# A minibinder against an archaeal rRNA-modifying enzyme

The starting design is an 83-residue minibinder that rests its first and fifth helices against the target, 16S rRNA aminocarboxypropyltransferase from unclassified Thermoplasmatales, or possibly one domain of it. All structures here are computed, so read every effect on binding as a prediction rather than a measurement.

Target sequence: MLDADDAIQKPRILFAYLGEDDPTKSTMLKLKRFGLAEKTGMKKISQTLSLTPFADVFVTPADSAIILERGISVIDGSWARIEGIRNLRMRFPRKLPLLVPANPVNFGKPGKLSSVEAIAAALYICGFRSSSTLVLSKFNWGMQFLKVNMEPLEEYSSCSSQEDVTKAESLFF

Starting binder: MKRLEFKKAYKSMSKEEQEKTKKAYEKAAKNPNQENFLEILKVLSDSKSPLMQKYIEDQIKENDGDKDEIGLMLFFFASVVVQ

The binder's first helix lies by the target's Glu151 and its tail, Ser170 to Phe173. The fifth helix spans the target's Val100 to Gly108 loop and the helix bearing Lys147 and Val148. Each mutant carries one replacement in the binder and is compared with the template, the best design so far.

## The target's tail and loop

Is Arg3 to Met likely to make the binder stickier? Yes, likely much stickier, and this mutant becomes the template. Arg3 hydrogen-bonds to the backbone of the target's Val148. Met gives that up, keeps the backbone bond to Glu151 and the contact with Pro152, and leans on Phe172 instead of Phe173. This greasy patch probably suits an uncharged side chain.

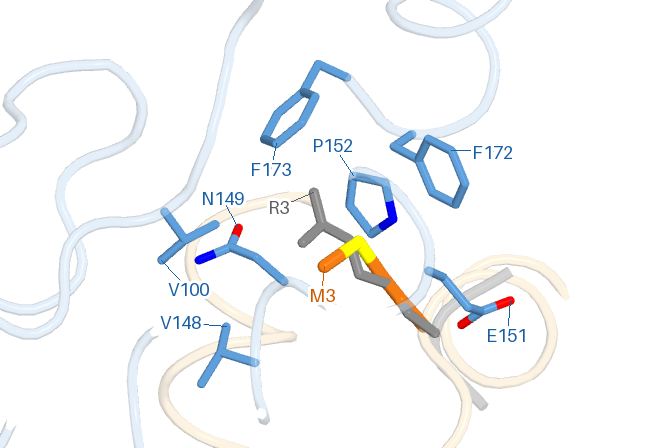
Arg3 to Met near the target's Val148, Glu151, Pro152, Phe172 and Phe173, with the old side chain gray, the new one orange and target residues blue. These views use one predicted model apiece and draw its polar contacts as dashes; the text counts only contacts that most of the models share.

Does Phe75 to Leu weaken or strengthen predicted binding? It weakens it. Phe75 covers the target's Phe107 and Gly108, while Leu reaches only Phe107, and the binder's Phe37 and Phe76 each lose contact too. A flat ring may fit this loop better.

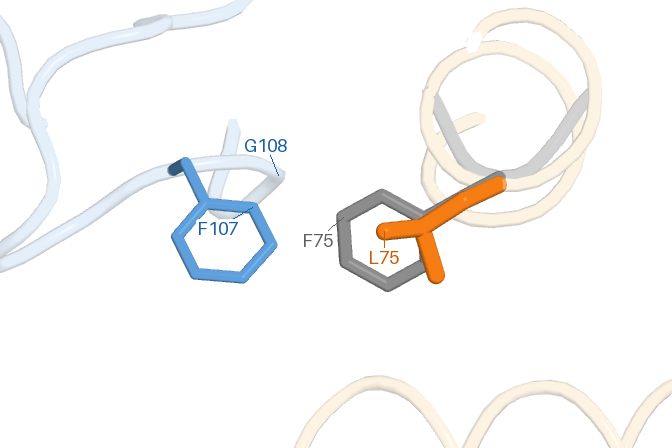
Phe75 to Leu beside the target's Phe107 and Gly108.

Suppose you are thinking of ordering Val80 to Ala: should it bind better or worse than the template? Better, by prediction, so Ala80 is kept. Both side chains touch the target's Phe173, but the binder's Lys7 shifts its hydrogen bonds to the backbone of Ser170 and Phe173. A smaller residue may let the tail settle.

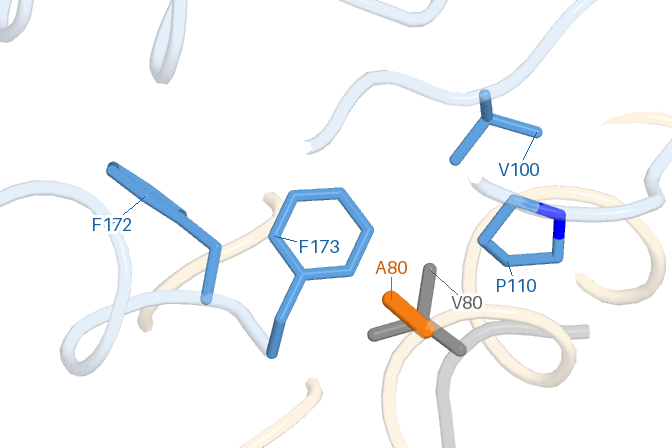
Val80 to Ala near the target's Val100, Pro110, Phe172 and Phe173.

True or false: Ser79 to Val changes predicted binding very little? False; it deteriorates sharply. Ser79 rests on the target's Pro110. Val also reaches Val100 and Gly108, but the binder's Phe76 loses touch with Gly108. The branched side chain may crowd the loop.

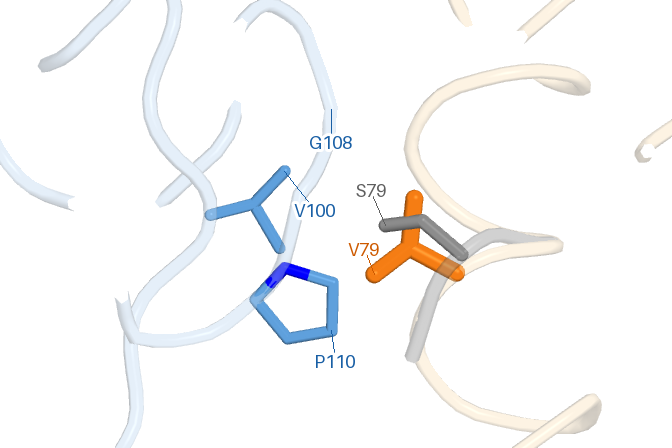
Ser79 to Val by the target's Val100, Gly108 and Pro110.

Is Pro32 to Leu likely to give a stickier binder? Yes, likely stickier, and Leu32 joins the template. Both residues sit in a binder loop against the target's Phe107, and the binder's Phe37 now loses contact with that ring. Leu may cover it better, though the contacts alone do not show why.

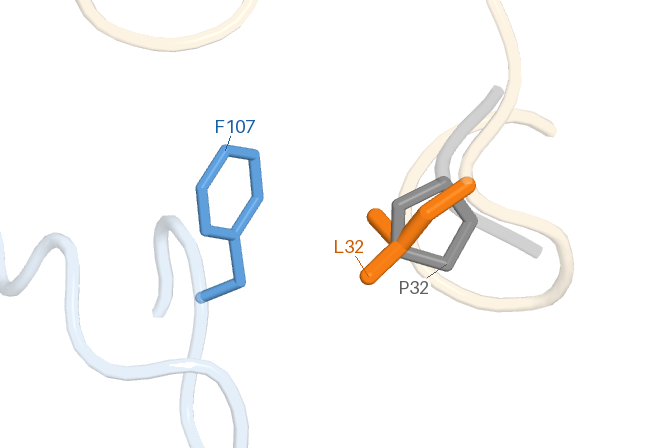
Pro32 to Leu next to the target's Phe107.

## The two ends of the binder

Does Leu4 to His weaken or strengthen modeled binding? It weakens it greatly. Leu4 nestles against the target's Leu171 and Phe172. His gains a hydrogen bond to Glu151 but leaves Leu171, which suggests that the polar bond cannot repay the lost hydrophobic contact.

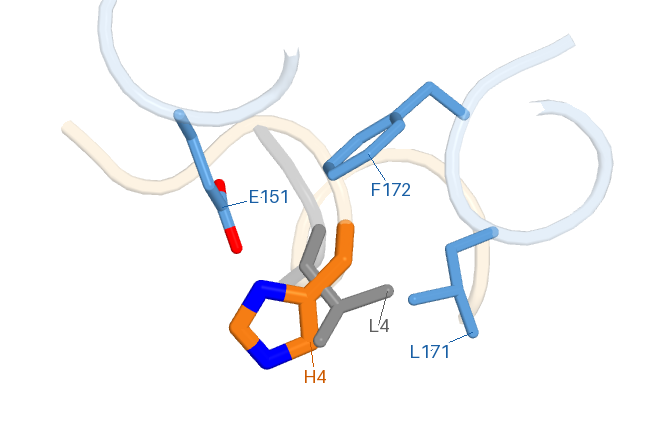
Leu4 to His among the target's Glu151, Leu171 and Phe172.

If you order Val81 to Phe, should you expect better or worse binding? Much worse, according to the prediction. Either residue, late in the fifth helix, only grazes the target's Phe172. Elsewhere the binder's Met3, Lys7 and Tyr25 lose contacts with the target's Phe173, Phe172 and Gly108, respectively, so the added bulk may unsettle the fit.

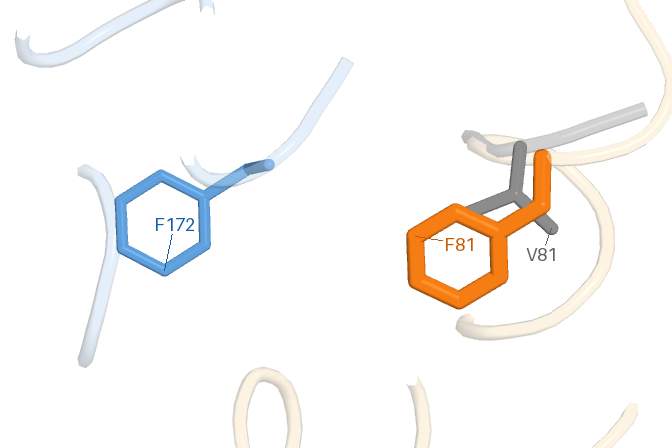
Val81 to Phe near the target's Phe172.

Is it true that Gln83 to Tyr makes little difference to computed binding? No, binding deteriorates. The binder's last residue lies against the target's Pro110 either way, so the contacts leave the decline unexplained.

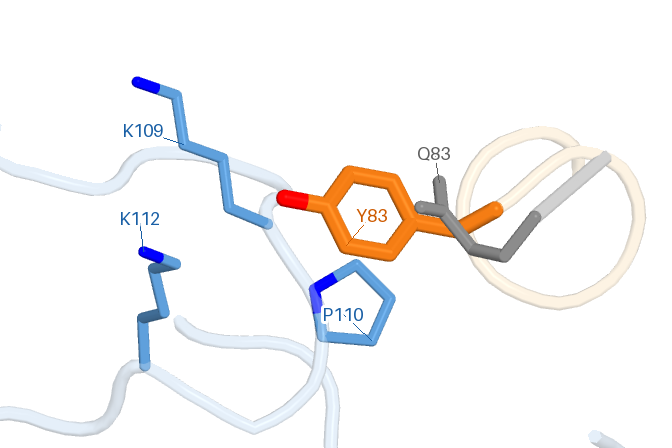
Gln83 to Tyr by the target's Lys109, Pro110 and Lys112.

Is Leu4 to Met likely to make the binder stickier? No, binding is likely about unchanged, and Leu4 stays. Met preserves the backbone bond to the target's Glu151 and the packing against Leu171 and Phe172. Together with the His mutant, this suggests that hydrophobic character matters more here than exact shape.

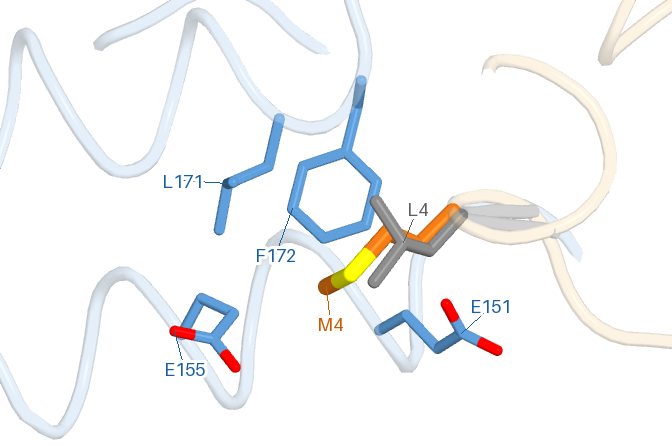
Leu4 to Met near the target's Glu151, Glu155, Leu171 and Phe172.

## Along the binder's fifth helix

With Leu32 and Ala80 now in the template, does Phe75 to Leu weaken or strengthen predicted binding? It weakens it, this time severely. Leu again keeps the target's Phe107 but misses Gly108, and the binder's Leu4 slips off Phe172. On both templates, the ring's reach seems to matter.

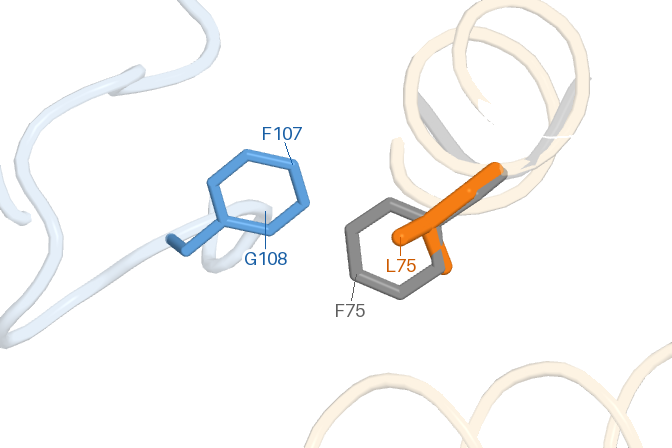
Phe75 to Leu with the target's Phe107 and Gly108.

Before ordering Glu69 to Lys, would you expect better or worse binding? Predicted binding drops steeply. Glu69 forms a salt bridge with the target's Lys147, while the mutant cannot be placed reliably on the target. Facing one positive charge with another is the likely problem.

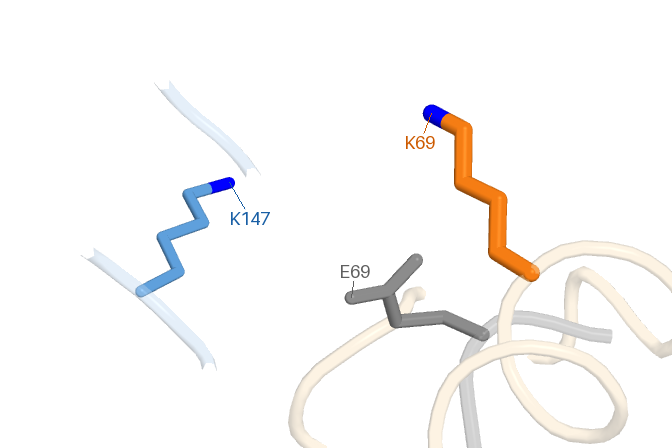
Glu69 to Lys by the target's Lys147.

True or false: Leu72 to Thr hardly alters modeled binding? False; it declines. Leu72 presses on the target's Phe107, whereas the shorter, more polar Thr merely brushes Gln144. The binder's Phe37 regains contact with Phe107, apparently without making up the loss.

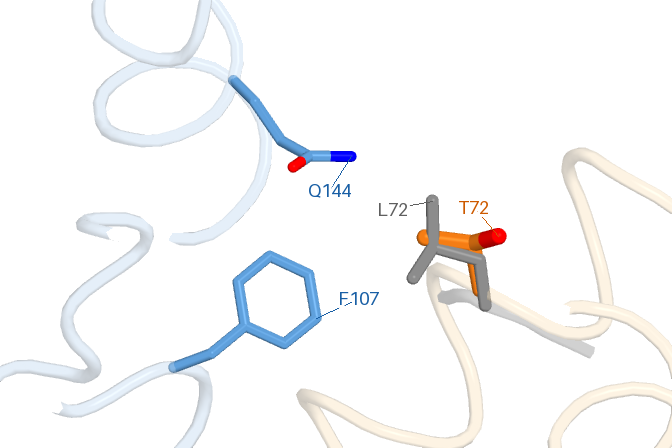
Leu72 to Thr near the target's Phe107 and Gln144.

Is Phe77 to Val likely to make the binder stickier? No, likely far less sticky. Phe77 only skims the target's Val148, and Val makes no lasting contact. So small a change hardly explains the drop; the ring may instead support the binder's own fold.

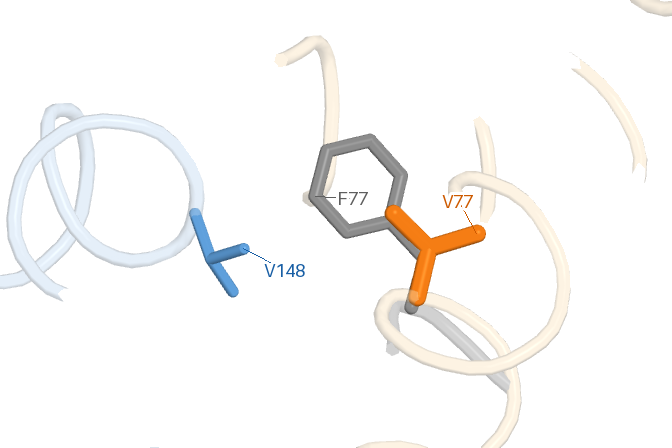
Phe77 to Val near the target's Val148.

Does Phe76 to Asp weaken or strengthen computed binding? It weakens it greatly. Phe76 sits in a pocket formed by the target's Val100, Ala102, Phe107, Gly108, Gln144 and Val148. With Asp, the binder's position becomes uncertain, probably because a short, charged group cannot fill that largely nonpolar space and is costly to bury.

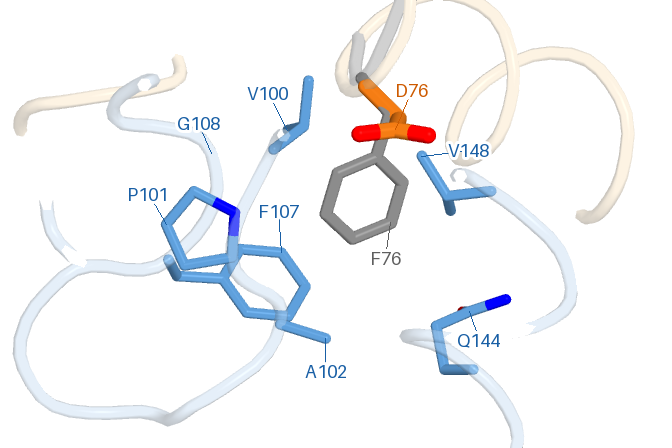
Phe76 to Asp, overlaid on the earlier design's pose, among the target's Val100, Ala102, Phe107, Gly108, Gln144 and Val148.

If Asp68 to Asn is on your order form, should it bind better or worse than the template? Better; predicted binding improves, and Asn68 is carried forward. Neither residue touches the target consistently, so any benefit from removing the negative charge is presumably indirect.

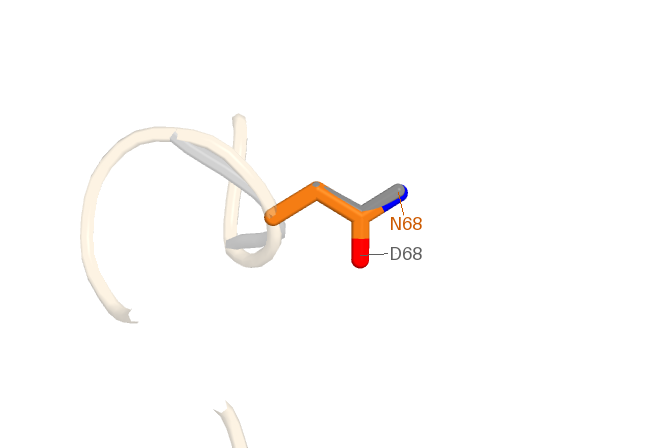
Asp68 to Asn, with no target residue close enough to draw.

Is it true that Met73 to Arg leaves predicted binding nearly as it is? No, it deteriorates sharply. Met73 lies against the target's Lys147 and Val148, while Arg holds no stable contact. Its positive charge is probably unwelcome beside that lysine and the greasy valine.

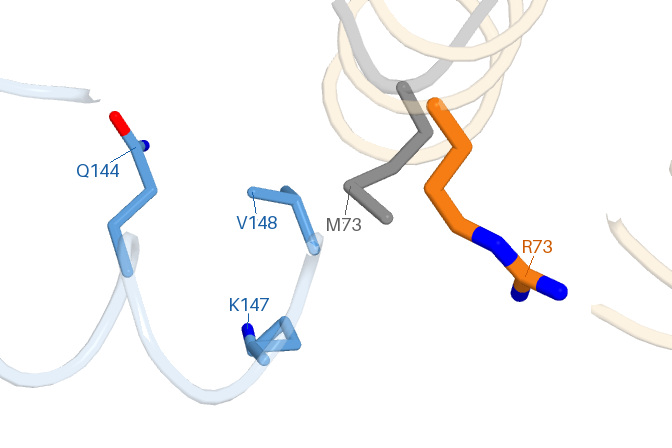
Met73 to Arg near the target's Gln144, Lys147 and Val148.

## The assembled interface

The best design combines Arg3 to Met, Pro32 to Leu, Asp68 to Asn and Val80 to Ala. It is predicted to bind far better than the start, and its interface is modeled with confidence.

Final binder: MKMLEFKKAYKSMSKEEQEKTKKAYEKAAKNLNQENFLEILKVLSDSKSPLMQKYIEDQIKENDGDKNEIGLMLFFFASAVVQ

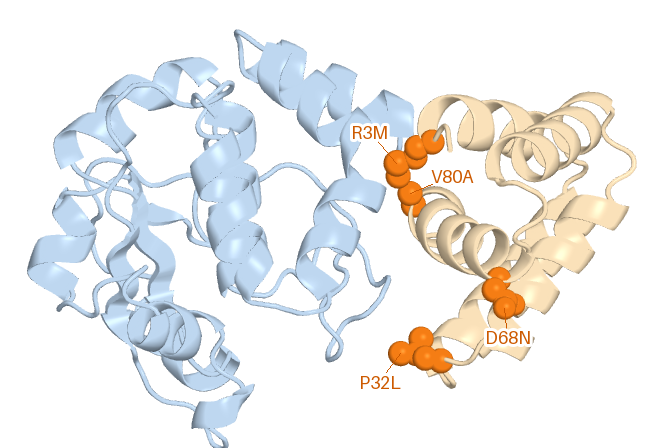
The whole final complex, with the target pale blue, the binder pale orange and side chains that differ from the start as orange spheres.

## What this target wants

The predictions favor a mostly hydrophobic binder face. Phe76 fills the pocket between the target's loop and helix, while the binder's Leu32, Leu72 and Phe75 surround the target's Phe107. Opposite the target's Lys147, they favor an acid at binder position 69 and a nonpolar Met at 73. Against the target's tail, they favor Met at position 3 and Leu or Met at 4, with the binder's Lys7 bonding to the backbone.

Small side chains are preferred at binder positions 79 and 80. Asn68, Phe77 and Gln83 also fare better than their tested alternatives, for reasons the contacts do not settle. The models argue against positive charge facing the target's Lys147, an acid in the pocket, His at position 4, a smaller residue at 72 or 75, and extra bulk at 79 or 81.